The target is a nitroreductase family deazaflavin-dependent oxidoreductase from Mycobacteriales.

Target sequence: MPVSEVKHVNEAVIAEFRANAGKVGGILDGIPVVLLHHTGAKTGQPRITPLCLFELGDRRFVPGSFSGRPIDPAWVHNVRAHPDIRAEIGTHTYTATARELPTTERDPIFNQLAETIPTYAQYQARTERVIPIFELTNLRRIDN

Starting minibinder: GKTPAEEFREELRELVAAYRARLGLPPDTSPLDVGHAVAASPTVPDEDKDKLAFLFLDSPEDD

Here is the predicted structure of the unmutated complex.
Amino acid sequence: MPVSEVKHVNEAVIAEFRANAGKVGGILDGIPVVLLHHTGAKTGQPRITPLCLFELGDRRFVPGSFSGRPIDPAWVHNVRAHPDIRAEIGTHTYTATARELPTTERDPIFNQLAETIPTYAQYQARTERVIPIFELTNLRRIDN
Amino acid sequence: GKTPAEEFREELRELVAAYRARLGLPPDTSPLDVGHAVAASPTVPDEDKDKLAFLFLDSPEDD
């Protein structure tokens, strides 16, 4: 698949998310989704990336799995550089902090993620990279 | 005309259907469960695994 089409695919997911109360259907049906608003680490440009949202109780996580490739996805670099982000979840927009989990906390959370979504275990097995997990913390709703 | 996003989603549906059959999965297996089976398979090429990673919003690249 041409890499140039990824931008248009993400734009279509974002549009459907916003039109459908935070749900994306069809081939993606059943995926809990967050729209992550992040800042380009090099460019300073605002970016929005739809991600699978992993919820455990009242805690919210996004893994930087990049399908088990040996490098981190760009949004990981961006939230490391600019951890104060916005998140769209459901019909609401929040400010939040993307907190990278330290290893002792990351490992048990990743195991729970992989029990829920077995594909993530396969992604970790494809790479020597320790797939990072970010928790969305300090959520404060900003849409009045 | 179809948009690039519509073409990509159609390609994903076709790939899901093809692997549902090739991996011997029940015909009512959800796209997500096909994605799990593809990720676990030792015989599925990495190119197809990467493409089907979109079922989990694990985009191939971010420009």
């Amino acid at each position: 698949m041409p890499v140039s089409e990824v931008k248009h695919v993400n734009e279509a997911v974002i549009a459907e998310f916003r039109a459908n109360a935070g749900k994306v259907g069809g081939i993606l049906d059943g995926i809990p989704v967050v729209l992550l608003h992040h800042t380009g680490a090099k460019t300073g440009q605002p970016r929005i990336t739809p991600l699978c949202l992993f919820e455990l109780g009242d805690r919210r996580f996004v893994p930087g799995s990049f399908s088990g490739r040996p490098i981190d996805p760009a949004w990981v670099h961006n939230v490391r550089a600019h951890p104060d982000i916005r998140a769209e979840i459901g019909t609401h927009t929040y400010t939040a902090t993307a907190r990278e989990l330290p290893t002792t906390e990351r490992d048990p959370i990743f195991n729970q993620l992989a029990e829920t979504i077995p594909t993530y275990a396969q992604y970790q097995a494809r790479t020597e990279r320790v797939i990072p997990i970010f928790e969305l913390t300090n959520l404060r709703r900003i849409d009045n | 005309g179809k948009t690039p996003a519509e073409e990509f989603r159609e390609e994903l549906r076709e790939l899901v259907a093809a692997y549902r059959a090739r991996l011997g999965l029940p015909p009512d297996t959800s796209p997500l469960d096909v994605g799990h089976a593809v990720a676990a398979s030792p015989t599925v090429p990495d190119e197809d695994k990467d493409k089907l990673a979109f079922l989990f919003l694990d985009s191939p690249e971010d420009d």

All structures and outcomes here come from prediction, and no binding has been measured.

Trial 1 is D46Q, and its predicted binding outlook is negative. Asp46, in the binder's third helix, forms a salt bridge with target Arg126. With glutamine, no reliable pose emerges, possibly because the starting design depends on that charge pair. Asp46 stays.

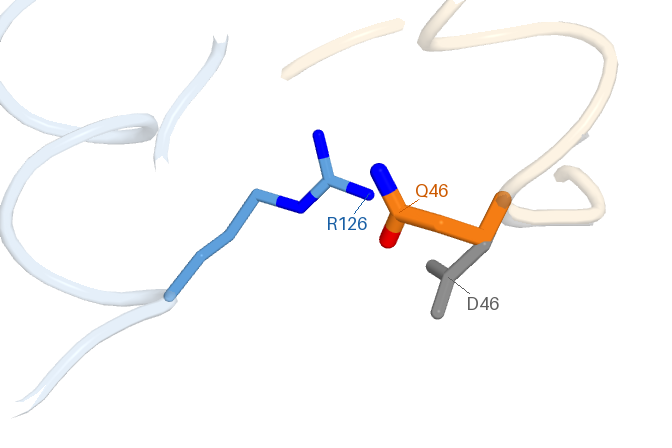
D46Q laid onto the earlier pose near target Arg126, with the old side chain gray, the new one orange and target residues blue. In every panel, a dashed line is a polar contact in that particular model; only those that persist from model to model count as bonds in the text.

Should L32R and H36N be made, as in trial 2, recognition of the target is predicted to improve. Both lie in the binder's second helix. Leu32 packs against target Ile31, whereas arginine only grazes that loop. His36 rests on target Ile117 and Pro118 and hydrogen-bonds to Thr119, while asparagine keeps just Pro118. These thinner contacts do not explain the gain, though elsewhere binder Ala53 reaches target Tyr123, binder Leu57 reaches target Val13, and binder Asp58 gains a hydrogen bond to target Ser67. Both mutations are carried forward.

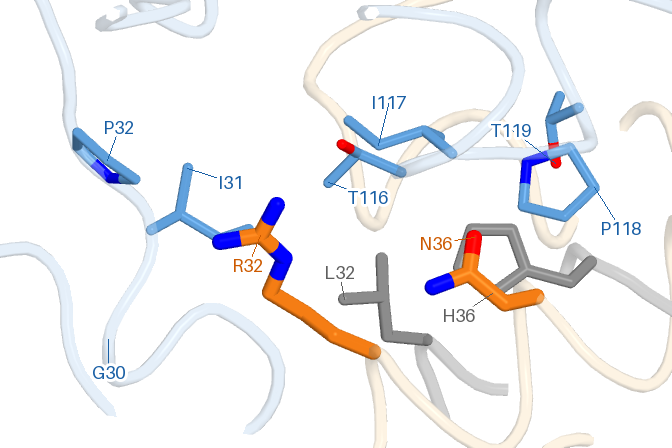
L32R and H36N beside target Gly30 to Pro32 and Thr116 to Thr119.

Trial 3 evaluates P31Q with P60G, and the result is a much looser predicted binder than the best design so far. Binder Pro31, in the second helix, sits against target Ile27. Binder Pro60, in the tail, lies on target Ser67 and makes a backbone hydrogen bond to Arg69. The variant cannot be placed with confidence. Removing the prolines may cost both packing and rigidity, and the pair is dropped.

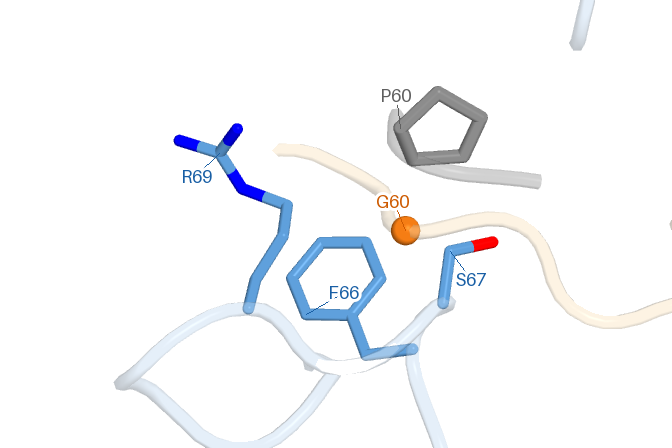
P60G laid onto the earlier pose near target Phe66, Ser67 and Arg69.

In terms of predicted binding, trial 4, L55I with L57E, is a large step backward. Binder Leu55, late in the third helix, touches target Ile27, and binder Leu57, just beyond the helix, nestles against target Val13, Val33 and Leu51. No dependable pose remains. A charge in that hydrophobic patch is the likelier cause, although the isoleucine is not tested alone. Both leucines stay.

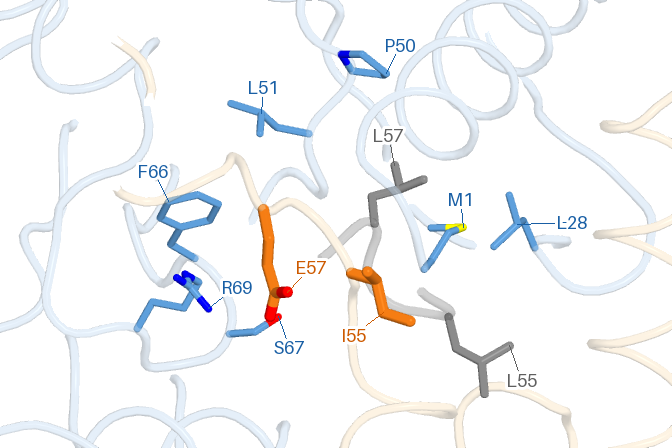
L55I and L57E laid onto the earlier pose near target Leu28, Pro50, Leu51 and Phe66.

Trial 5 pairs F56H with D58Q, and the computed outlook is strongly negative. Phe56 ends the binder's third helix against target Ile117. Asp58, in the binder's tail, hydrogen-bonds to target Ser65 and Ser67 and leans on Tyr123. The prediction finds no convincing pose. Histidine may be too polar, or glutamine a poorer partner for the serines, and neither is kept.

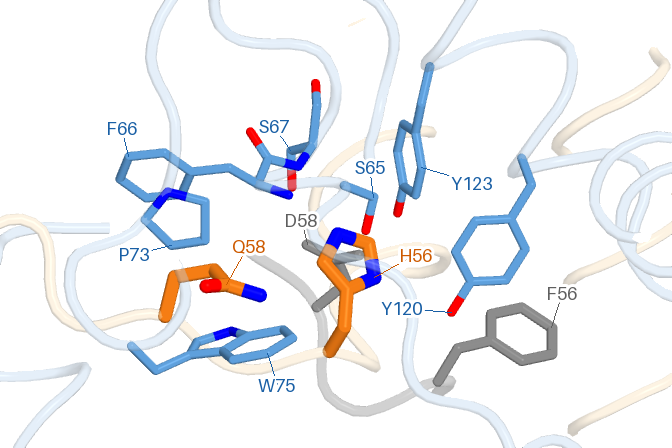
F56H and D58Q laid onto the earlier pose near target Ser65, Phe66, Ser67 and Tyr123.

With E61M, in trial 6, predicted recognition continues essentially unaltered. Glu61, in the binder's tail, only brushes the target's N-terminus, Phe66 and Arg69. Methionine settles on target Val6, and binder Pro4 picks up target His8, but these contacts appear to add little. Glu61 stays.

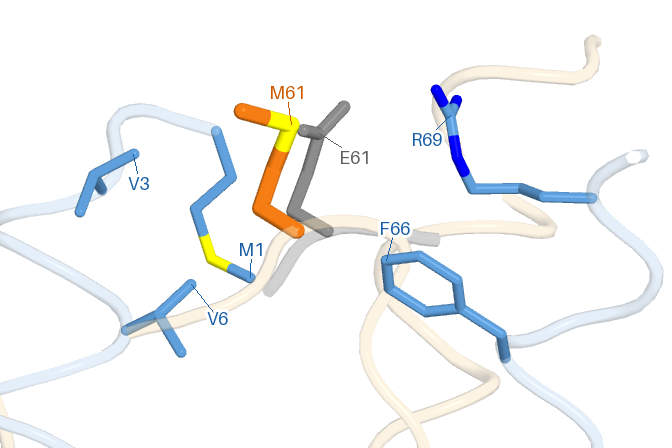
E61M among target Met1, Val3, Val6, Phe66 and Arg69.

Trial 7 tests F56L with P60E, giving a far looser predicted binder in a different pose. Binder residue 56 leaves target Ile117 and merely skims Val9 and Ile27. Binder residue 60 trades target Ser67 and Arg69 for packing on Pro73 and a hydrogen bond to the Ala74 backbone. The aromatic ring, the proline or both may hold the earlier arrangement in place. The mutations are discarded.

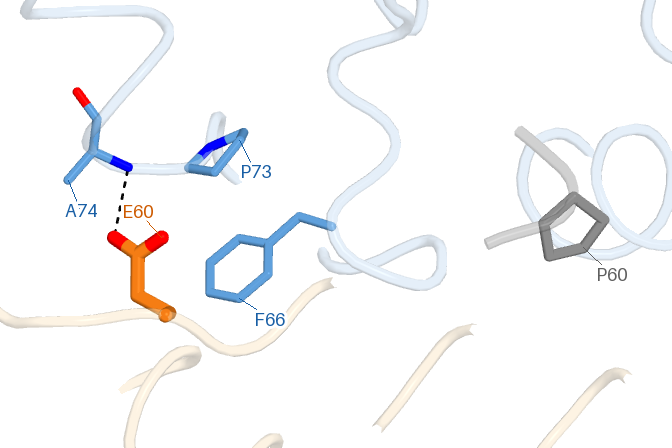
P60E near target Phe66, Pro73 and Ala74, with the old binder laid onto the new pose.

For modelled binding, trial 8, D46Y with K49S, is a step backward. In the binder's third helix, Asp46 now has only slight contact with target Arg126, and Lys49 has no steady partner. Tyrosine packs against that arginine and serine hydrogen-bonds to it, but binder Asp58 loses a hydrogen bond to target Ser67, which may outweigh these additions. Neither is kept.

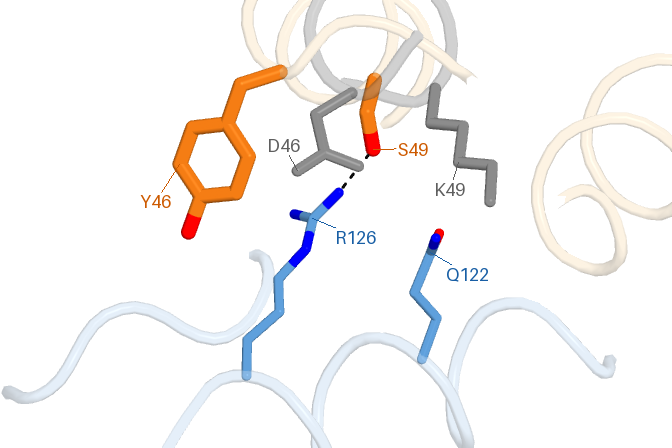
D46Y and K49S near target Gln122 and Arg126.

Trial 9 combines A5F with D46Q, and the predicted outlook is neutral. In the binder's first helix, phenylalanine extends Ala5's contact with target Val9 to Ala12 and Val13. Binder Gln46 rests against target Arg126, and the backbone of binder Asp63 gains a hydrogen bond to target Arg47. Unlike in trial 1, glutamine has no salt bridge to remove, though the phenylalanine could also be offsetting a loss. The best design so far stands.

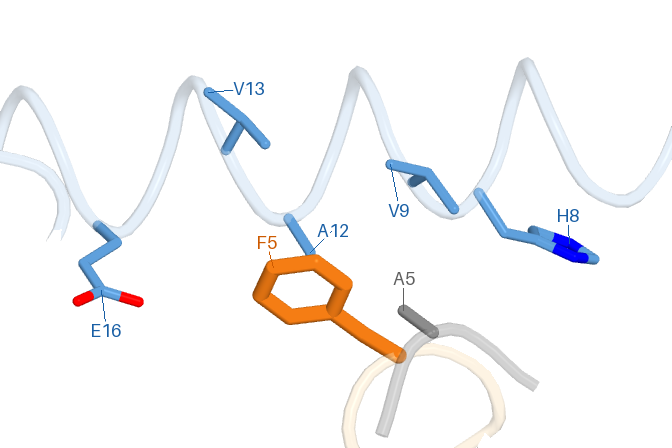
A5F beside target His8, Val9, Ala12, Val13 and Glu16.

Should A39S and F54Y be made, as in trial 10, recognition is expected to improve. In the binder's second helix, serine keeps Ala39's packing on target Thr119, adds a hydrogen bond to it and touches Gln122. In the third helix, tyrosine keeps Phe54's contacts with target Val9 and Leu28, reaches Val13 and hydrogen-bonds to Asn10. Binder Leu55 lets go of target Ile27. Each mutation adds a hydroxyl beside a polar partner, so either could account for the gain. Both are carried forward.

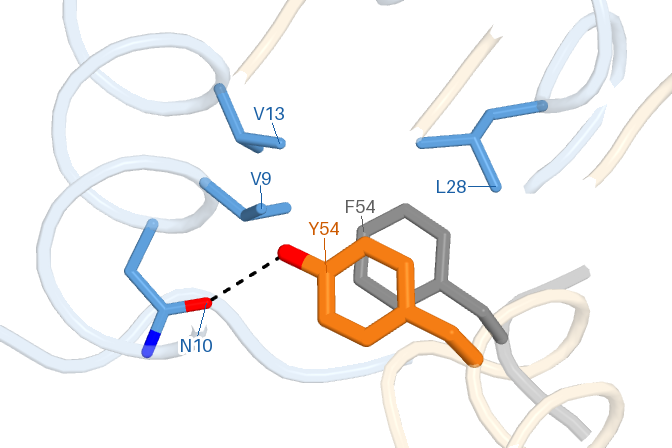
F54Y with target Val9, Asn10, Val13 and Leu28.

Trial 11 evaluates N36Y with F56Q, and the variant is predicted to bind much more loosely. Binder Asn36 by now hydrogen-bonds to both the side chain and backbone of target Thr119 while touching Pro118, and binder Phe56 covers target Ile117 and Thr119. No trustworthy pose is found. Tyrosine may be too bulky here, or glutamine too polar. Neither is adopted.

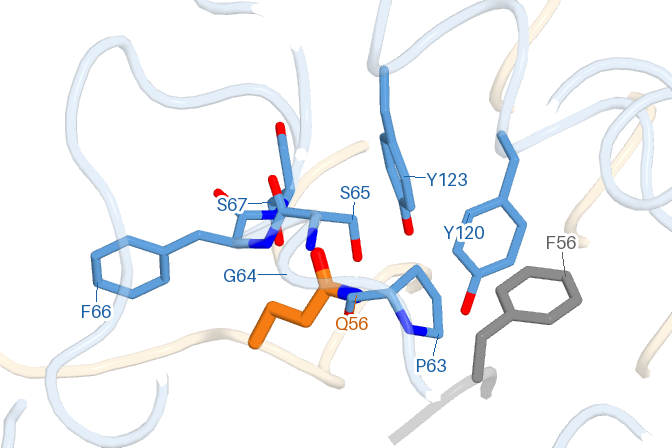
F56Q laid onto the earlier pose near target Pro63 to Ser67, Tyr120 and Tyr123.

In terms of computed binding, trial 12, R13Q with Y54P, is a major setback. Arg13, in the binder's first helix, lies against target Ile27, and binder Tyr54 engages target Val9, Asn10, Val13 and Leu28. The variant's placement is uncertain. Proline removes the ring and hydroxyl and probably distorts the third helix, though glutamine may contribute. The pair is dropped.

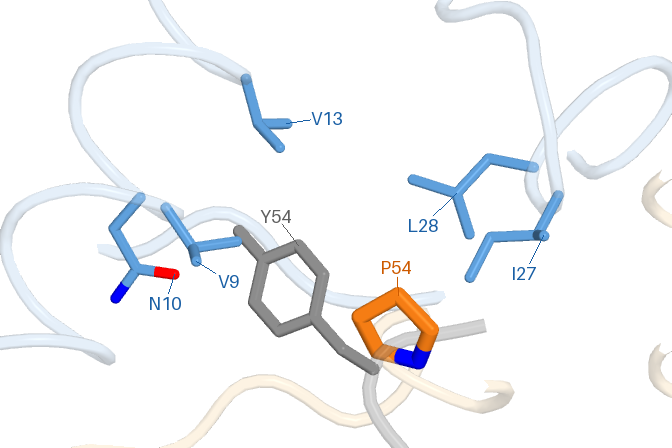
Y54P near target Val9, Asn10, Val13, Ile27 and Leu28.

Trial 13 is A5R with N36L, and its predicted outlook is very unfavorable. Binder residue 5 moves from target Val9 to Ala12. Leucine at binder position 36 touches target Pro118 and Thr119 but cannot make asparagine's side-chain hydrogen bonds, a plausible source of the loss. The pose shifts, with binder Arg13 and Val16 leaving target Ile27 and binder Ser39 no longer packing on target Thr119. Neither mutation is kept.

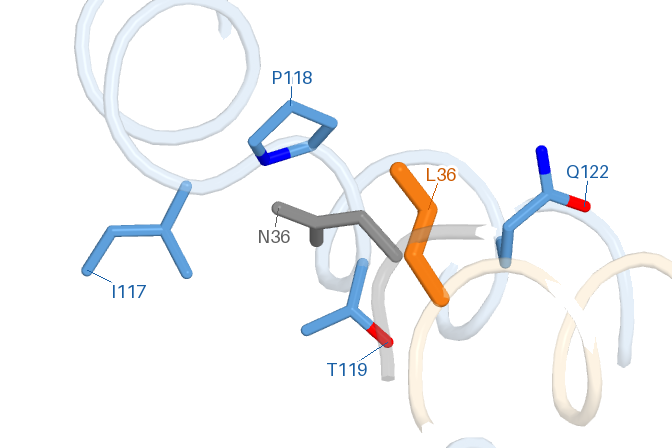
N36L beside target Ile117, Pro118, Thr119 and Gln122.

With D46Q and Y54F, in trial 14, predicted recognition deteriorates sharply. Binder Asp46 has regained its salt bridge to target Arg126, and glutamine reduces this to packing. Binder Phe54 holds target Val9 and touches Met1, but loses tyrosine's hydrogen bond to Asn10 and its contacts with Val13 and Leu28. Binder Arg13 also leaves target Ile27. The charge and the hydroxyl may both matter, and both are retained.

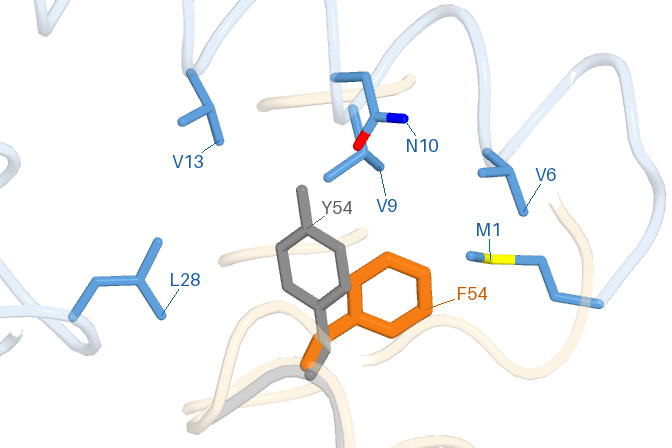
Y54F among target Met1, Val6, Val9, Asn10, Val13 and Leu28.

Trial 15 tests L57K, producing a far weaker predicted binder. Lysine replaces the binder leucine lodged against target Val13, Val33 and Leu51, and no credible pose results. Together with trial 4, this suggests that the patch tolerates neither sign of charge. Leu57 stays.

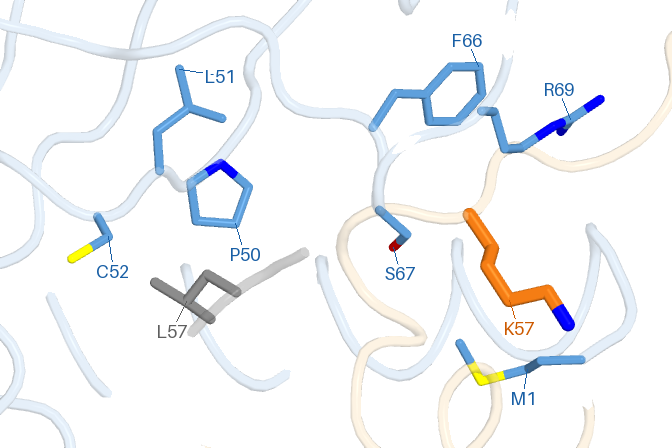
L57K laid onto the earlier pose near target Pro50, Leu51, Cys52 and Phe66.

For predicted binding, trial 16, L57F, is an improvement over the best design so far. Phenylalanine keeps the binder leucine's contacts with target Val13, Val33 and Leu51 and adds Val24, Leu28 and Ile31, apparently filling the hydrophobic patch more completely. Elsewhere, binder Arg9 meets target Leu28, binder Arg32 hydrogen-bonds to the backbone of target Thr116, and binder Leu55 returns to target Ile27. The mutation is kept.

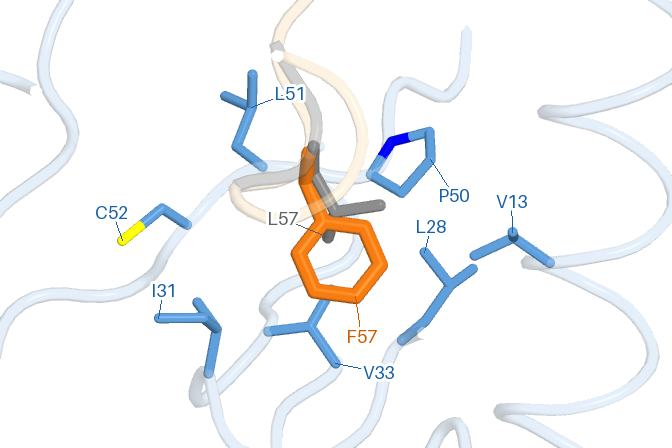
L57F among target Val13, Leu28, Ile31, Val33 and Pro50 to Cys52.

The best design overall carries L32R, H36N, A39S, F54Y and L57F. It has a confidently modelled interface and is predicted to bind far better than the start.

Final sequence: GKTPAEEFREELRELVAAYRARLGLPPDTSPRDVGNAVSASPTVPDEDKDKLAYLFFDSPEDD

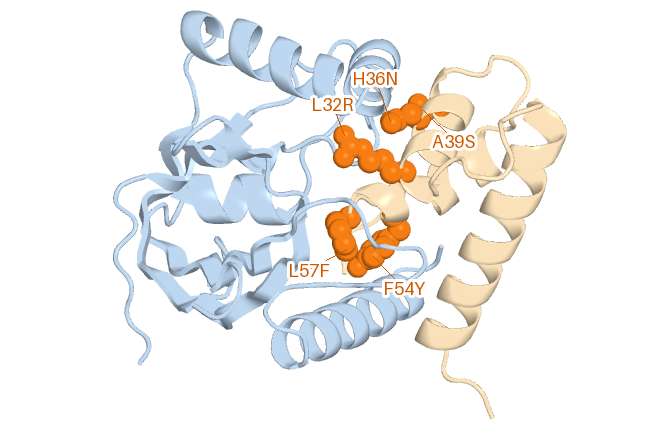
The final complex, with the target pale blue, the binder pale orange and the side chains that differ from the start as orange spheres.

The predictions favor a binder that grips this target with the end of its third helix and the loop beyond. The clearest preference, shown by single mutations, is for a large hydrophobic side chain at binder position 57, with phenylalanine ahead of leucine against target Val13, Leu28, Val33 and Leu51. Paired mutations point less directly to binder Tyr54 by target Val9 and Asn10, binder Phe56 on target Ile117, and small hydrogen-bonding side chains at binder positions 36 and 39 facing target Thr119.

Around this core, the predictions support an acidic binder residue 46 for target Arg126, binder Asp58 for target Ser65 and Ser67, and continued packing on target Ile27. They argue against charge at binder position 57, proline at 54, bulky or nonpolar replacements for Asn36, and changing Phe56 or the prolines at 31 and 60, although only the first of these is tested alone. Extra hydrophobic contact at binder positions 5 and 61 brings no evident predicted benefit.